The target is an ABM domain-containing protein.

Target sequence: MLTVLAEICIRPGRRNAVLRAIEELTPVVLAEEGCGSYQALIDHKAQTPWKQHSPHSIFMVEHWVSLRHLEQHQQASHMENHRAAIRDDVIDVKIFVLEPAVK

Starting nanobody, numbered sequentially along the chain: EVKLVESGGGLVQPGGSLRLSCAASGFTFRLFYMGWYRQTPGKQRDLVADIGIKGIAYYGDSVKGRFTISRDNTKNTVYLQMNSLKPEDTAVYYCAASNNLYGVPNYWGQGTQVTVSS

This is the structural model for those sequences.
């Protein structure tokens, strides 16, 4: 089981539009073979000194059975359509593909 | 080593056409998103068009209906057909390649100059 963490940096003022696109996309992704979970998160409004502030970012937390399934996801037509729809809204992305380190 | 080599730039009159080509090597071309960007002096590079693995294209508003992006996976080449050229299309045009889902470029070509003059 792989964990994907991604920070998608969005053009100021466009985050809600991208969140709506992800809301529509999510049922399609959850139906993909090997998808364990697919969730978009945003920065919590809490103001504490140890918390980073990322007001223009969307964080993706995903779980995939294997690298093969993740690669099939990245090549799926609905993902390519999604990318095209939000292309002008995304200014940067950081992606981590992770595995369990303690058990 | 990733290499992107643009060609096809030049001087053209307004209303004219040019076809840019980008020859790619050093990576599995069919698995990369390919794109064209342009830059005028003193400005950041702007997306002109890009094309996904399944051939789905995106166009900037200023070129939509006039430019066509395409790819040939057998030749590892991406093209930009530019029609109805205007003086504001004058720029250095860069080929770009991306291996991430969101299409943020990882690799750039050297650029080719396109000049549209009256």

Every structure and binding outcome below comes from prediction, and none has been measured.

The first mutant, K54G in the binder's CDR2, is a predicted loss. In the starting design, K54 rests against target E80 and shares a backbone hydrogen bond with it. With glycine there, the nanobody cannot be placed reliably on the target. Lost packing or a more flexible loop could be responsible. The starting design remains the baseline, the design on which each mutant is built and against which it is judged.

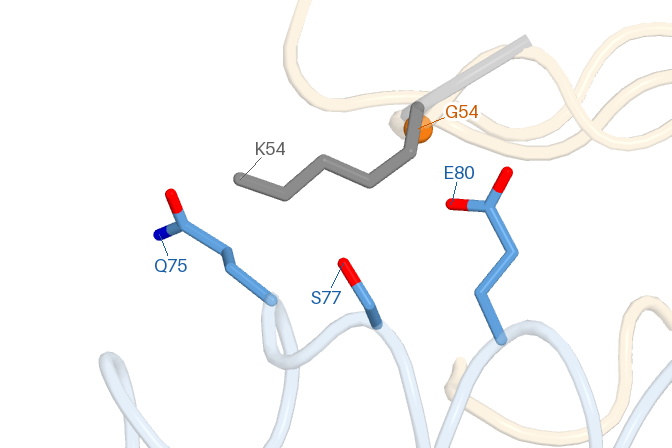
K54G, overlaid on the earlier pose near target Q75, S77 and E80, with the old side chain gray, the new one orange and target residues blue. Only one of the repeated predictions is pictured each time, with dashes for its possible hydrogen bonds; the text follows the consensus of the predictions, so the two can differ.

G103D, in CDR3, is predicted to destabilize the complex. G103 makes a backbone hydrogen bond with target R87, while the mutant has no dependable binding mode. An aspartate near an arginine looks attractive on paper, but this position may need the small size or backbone freedom of glycine.

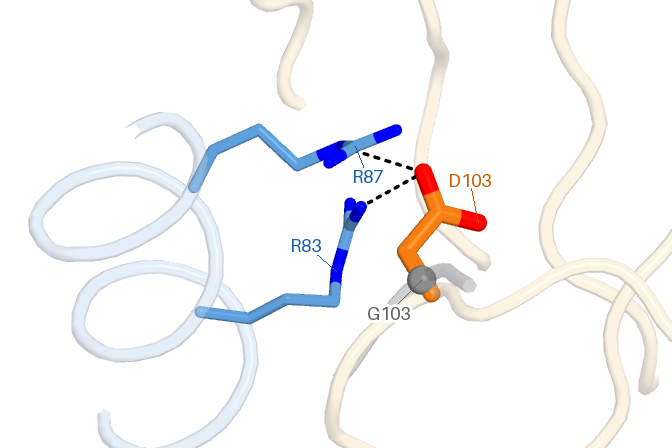
G103D with target R83 and R87.

G52K, in CDR2, is predicted to be harmful. G52 only grazes target E80, and the lysine mutant finds no convincing placement. Although lysine could complement the glutamate's charge, there is probably too little room for it.

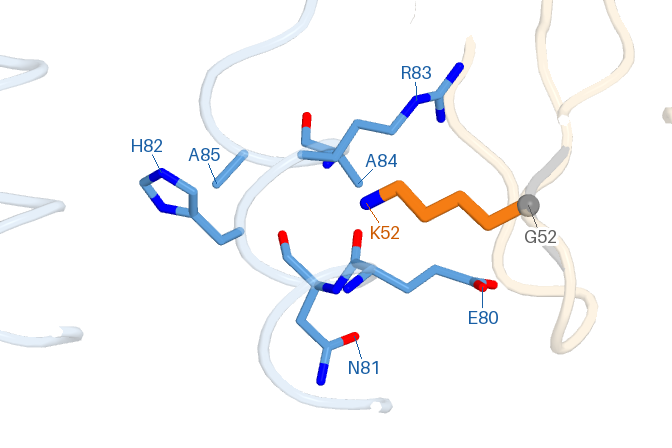
G52K, overlaid on the earlier pose beside target residues E80 through A85.

The pair L31K and L101F gives a predicted gain. In CDR1, L31 brushes target Q75, whereas K31 has no consistent partner. In CDR3, F101 keeps the leucine's packing against target Q74 and M79 and adds a backbone hydrogen bond with target R83. An aromatic ring suits a methionine neighbor, so the contacts point toward L101F, but neither mutation is tested alone. Both enter the baseline.

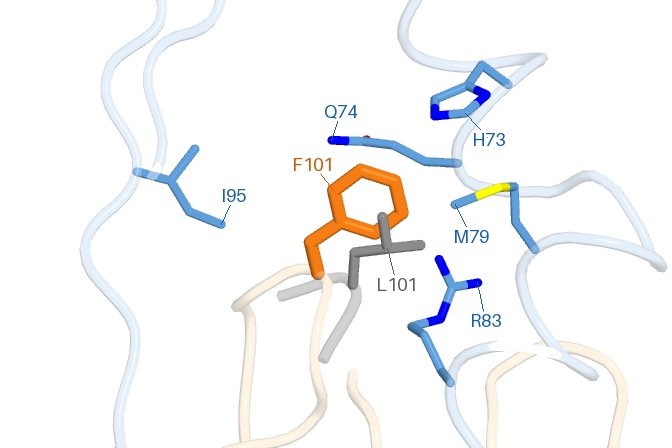
L101F among target H73, Q74, M79, R83 and I95.

Combining I56Q with Y102D produces a large predicted loss. In CDR2, I56 lies against target E80 and N81, with a backbone hydrogen bond to E80. In CDR3, Y102 covers a hydrophobic patch formed by target I8, I86, V90, V93 and I95. The mutant yields no trustworthy complex. Burying a carboxylate among aliphatic side chains strips away its water and offers nothing in return, which makes Y102D the likelier cause, though I56Q may contribute.

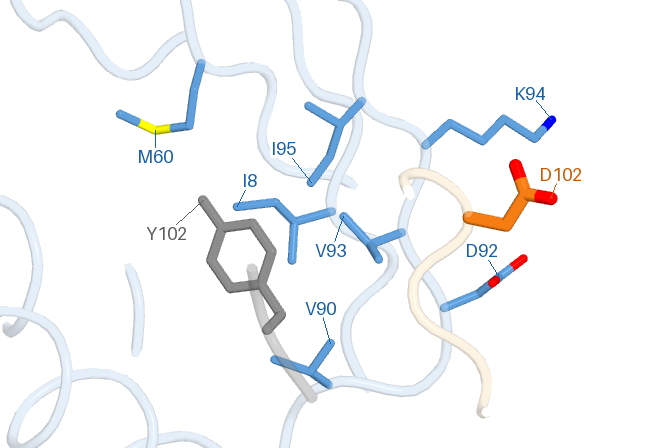
Y102D, overlaid on the earlier pose, with target residues including I8, V90, V93 and I95.

K54G, now made alongside K31 and F101, is predicted to stabilize the complex. The lysine's packing against target S77 and E80 disappears, but G54 retains the backbone hydrogen bond to E80. Binder I53, G55 and I56 lose their backbone bonds to that glutamate, while Y102 gains one to target R87. Glycine may let the nanobody settle in a way that favors CDR3. The same mutation is a predicted loss in the starting design, so its effect depends on the rest of the sequence. G54 joins the baseline.

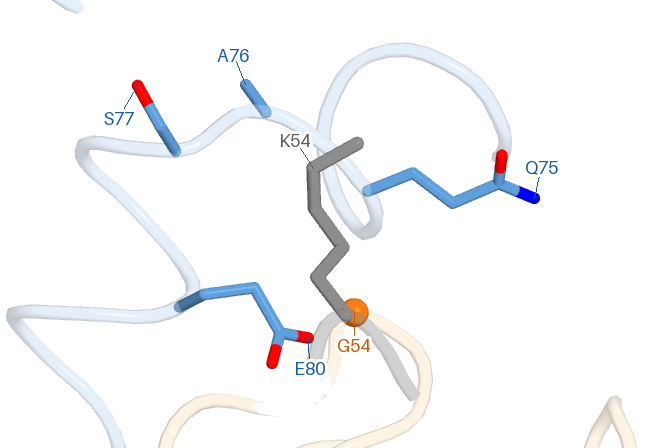
K54G beside target Q75, A76, S77 and E80.

Y33V, in CDR1, brings a large predicted gain. Valine sits against target R83 just as tyrosine does, and binder F101 picks up packing with target Q74 relative to the preceding baseline. The smaller side chain may leave CDR3 more room to seat itself, although so modest a change in contacts does not fully explain the size of the effect. V33 is carried forward.

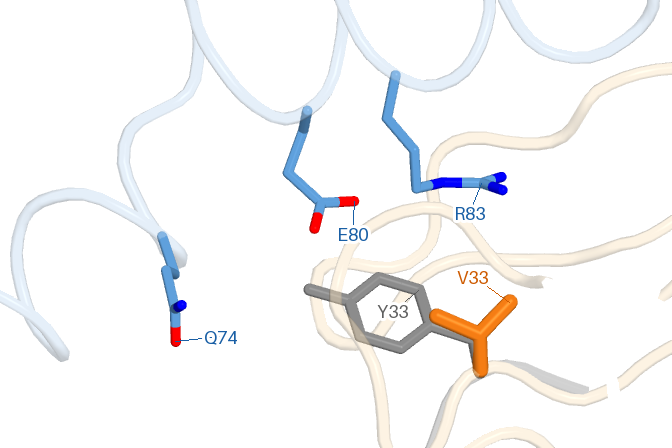
Y33V with target Q74, E80 and R83.

Together, Y102F and G103Y are predicted to be very harmful. In the baseline, Y102 contacts target I8, I86, V93 and I95, and both binder residues form backbone hydrogen bonds with target R87. No reliable arrangement emerges for the mutant. Phenylalanine preserves the ring, whereas tyrosine at 103 adds considerable bulk. Given the G103D result, losing the glycine is the more plausible problem, but a role for the Y102 hydroxyl cannot be excluded.

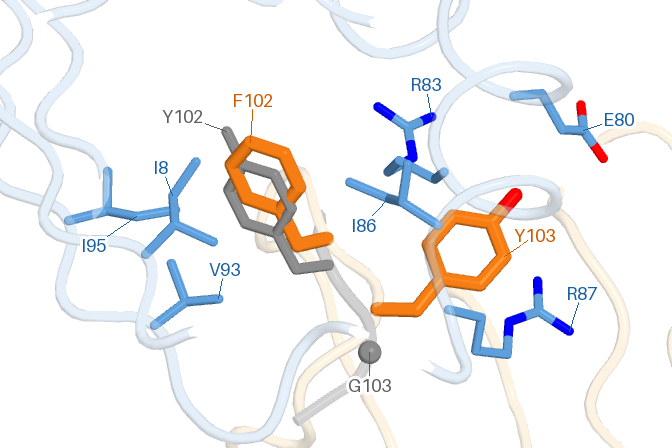
Y102F and G103Y with target residues including I8, I86, R87, V93 and I95.

The CDR2 double mutant with G52S and I56S is a predicted loss. S52 turns a glancing contact with target E80 into a hydrogen bond, and S56 retains the isoleucine's packing with E80 and its backbone bond to target R83. Elsewhere, binder V33 loses its packing with R83, G54 its backbone bond to E80, and Y58 its hydrogen bond to target D88. A new hydrogen bond can evidently come at the expense of its neighbors, perhaps by shifting the loop.

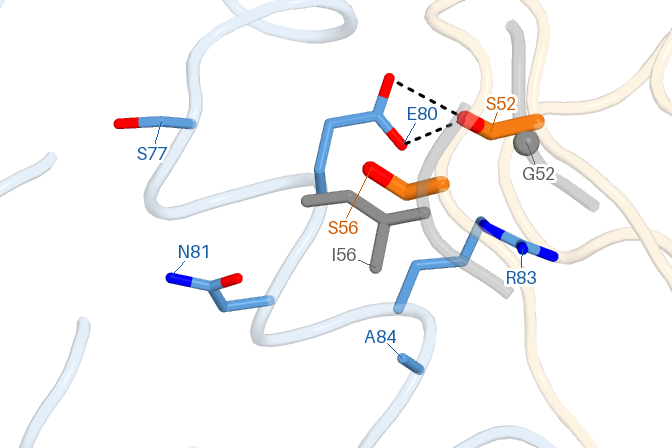
I56S and G52S near target S77, E80, N81, R83 and A84.

F101Y with V104Y is predicted to destabilize the complex severely. Y101 still meets target Q74 and M79 but gives up the phenylalanine's contact with R83. Y104 keeps the valine's partners, target D92 and V93, and also reaches I91. Between them, binder Y102 loses its backbone bond to target R87. The larger side chains may push CDR3 out of register, though their separate effects are unknown.

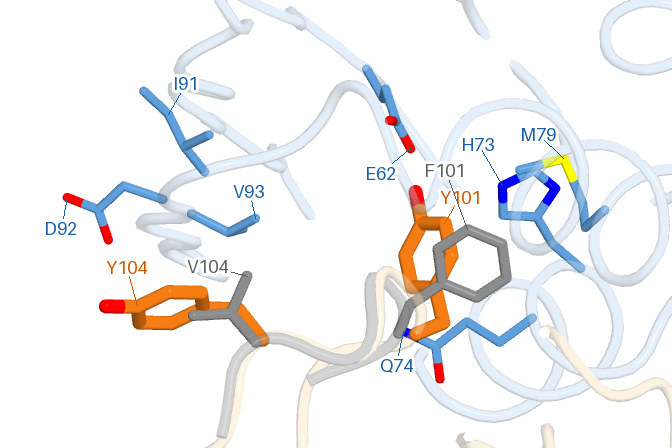
F101Y and V104Y with target residues including Q74, M79, I91, D92 and V93.

G55N is predicted to be harmless, with no clear benefit. Glycine and asparagine both make only marginal contact with target E80, which suggests that this CDR2 position has room for a side chain but little for it to do. The baseline keeps G55.

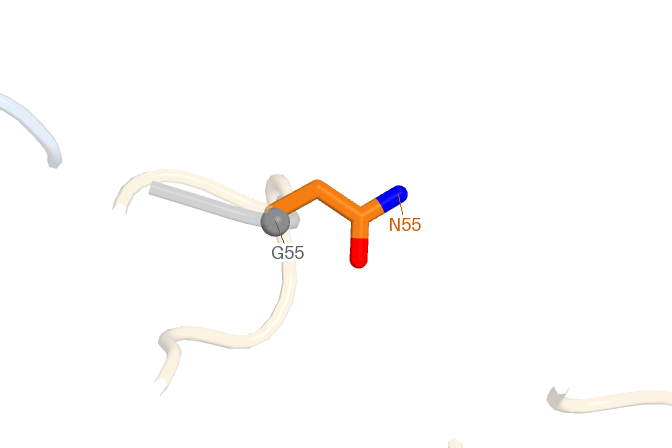
G55N, with no target residue close enough to be drawn.

For A57S, the prediction is essentially unchanged. Either residue lies at the fringe of target R83 and A84, and the added hydroxyl finds no hydrogen-bonding partner on the target. The mutation is not retained.

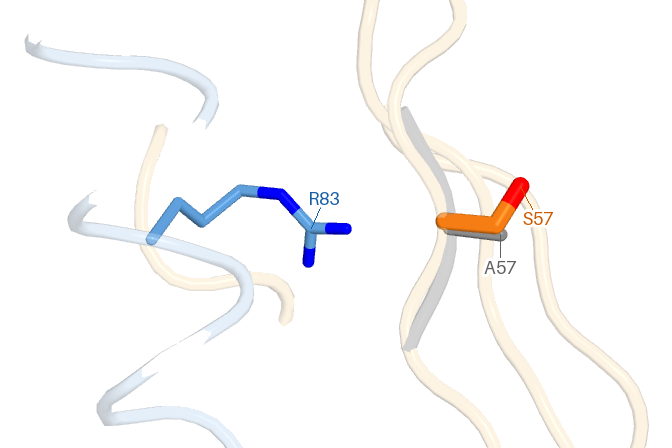
A57S beside target R83.

I51A is predicted to be neutral. Isoleucine and alanine alike scarcely reach target R83, so shortening the side chain probably removes little from the interface. I51 stays in the baseline.

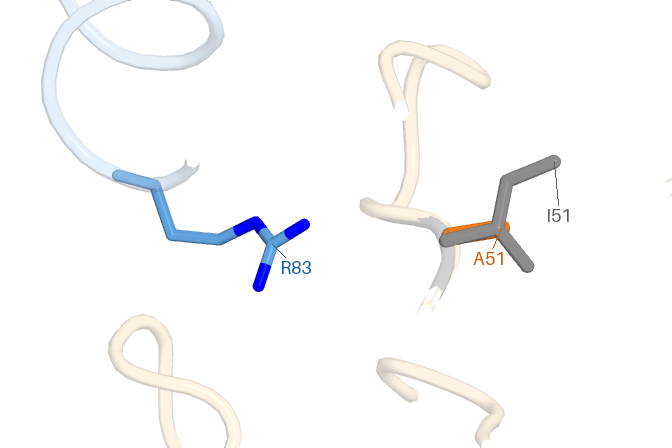
I51A beside target R83.

D50G causes a large predicted loss. D50, in CDR2, forms salt bridges with target R83 and R87 and also packs against R87. Without it, the nanobody has no well-defined position on the target. These arginines lie about one helical turn apart and so project from the same face, where a single carboxylate can engage both. As a lone mutation, D50G is good evidence that this charge pairing anchors the modelled complex.

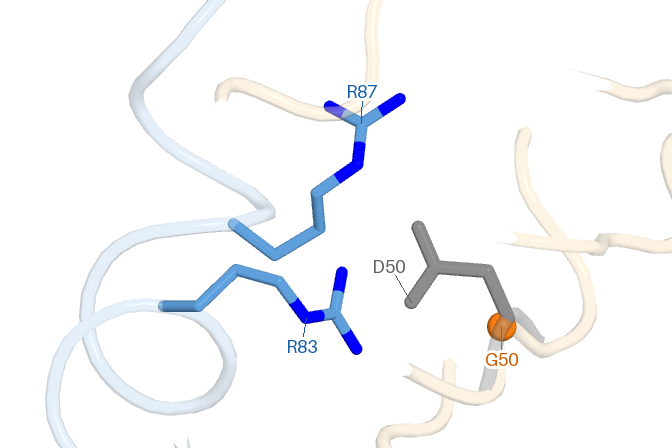
D50G, overlaid on the earlier pose, with target R83 and R87.

I53T and I56R together make no appreciable predicted difference. T53 only skims target Q75 and E80, where I53 packs against Q75. R56 preserves the isoleucine's contacts and adds a backbone bond to target E80, packing with A84 and a hydrogen bond to N81. The two mutations may offset each other, or the cost of ordering a flexible arginine may cancel its new interactions. Neither is kept.

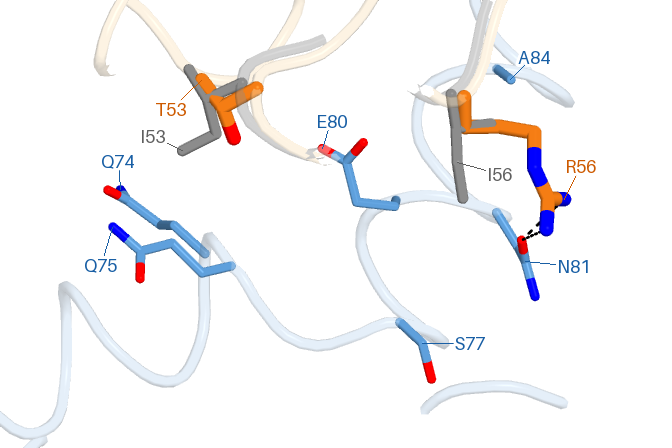
I56R and I53T with target Q74, Q75, S77, E80, N81 and A84.

A large predicted loss follows from G52Y with Y58H. In the baseline, G52 lightly touches target E80 and R83, while Y58 lies across target A84, R87 and D88 and hydrogen-bonds to D88. The mutant cannot be positioned with confidence. Tyrosine at 52 may crowd the helix, and the shorter histidine may fail to reach D88; either could account for the result.

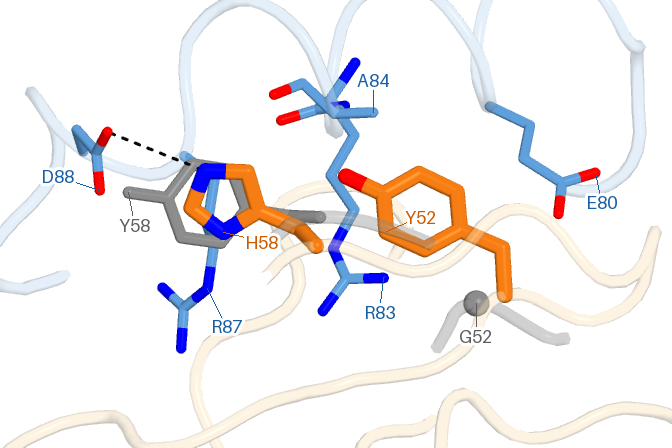
Y58H and G52Y with target E80, R83, A84, R87 and D88.

G52K, repeated on the current baseline, is predicted to be strongly destabilizing. The glycine's faint contacts with target E80 and R83 again give way to an uncertain complex. Unlike K54G, this mutation is unfavorable in both backgrounds. A glycine with little direct contact may still matter because it allows a close approach, and lysine would also bring positive charge near R83.

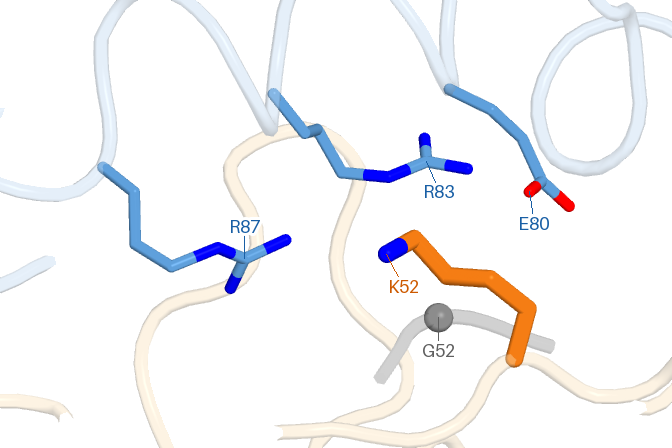
G52K with target E80, R83 and R87.

The best design overall carries L31K, Y33V, K54G and L101F. It represents a large predicted gain over the start, and its interface is modelled with confidence.

Final sequence: EVKLVESGGGLVQPGGSLRLSCAASGFTFRKFVMGWYRQTPGKQRDLVADIGIGGIAYYGDSVKGRFTISRDNTKNTVYLQMNSLKPEDTAVYYCAASNNFYGVPNYWGQGTQVTVSS

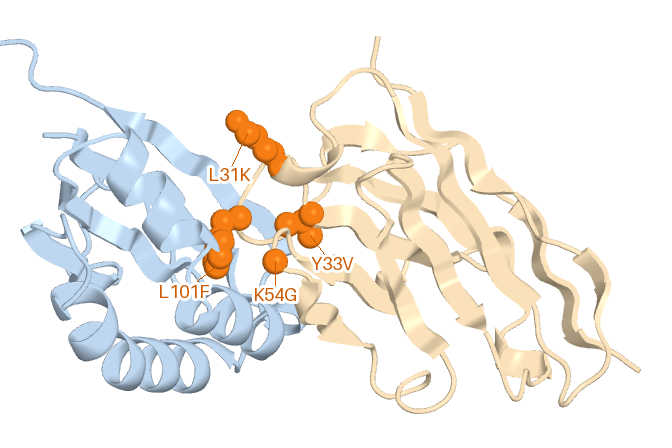
The whole final complex, with the target pale blue, the binder pale orange and side chains that differ from the start as orange spheres.

The predictions favor a binder that engages two neighboring features of this target. The first is the helical face bearing R83 and R87. It calls for an acidic side chain at binder position 50, supported by framework Y37, which hydrogen-bonds to R87, and framework L47, which packs against it. Binder Y58 extends this surface to target A84 and D88. At binder position 33, compact valine is strongly preferred to tyrosine.

The second feature is the hydrophobic patch of target I8, I86, V93 and I95, which suits the aromatic ring of binder Y102. Nonpolar residues flank that ring in the favored design, with F101 against target Q74, M79 and R83, and V104 against target D92 and V93.

Glycine is favored at binder positions 52 and 103, and at 54 once K31 and F101 are present, while positions 51, 55 and 57 tolerate the substitutions tried. The predictions argue against removing the charge at 50 or adding side chains at 52 or 103. With less certainty, because the evidence comes from paired mutations, they also discourage a charge at 102, histidine at 58, and tyrosines at 101 and 104 together.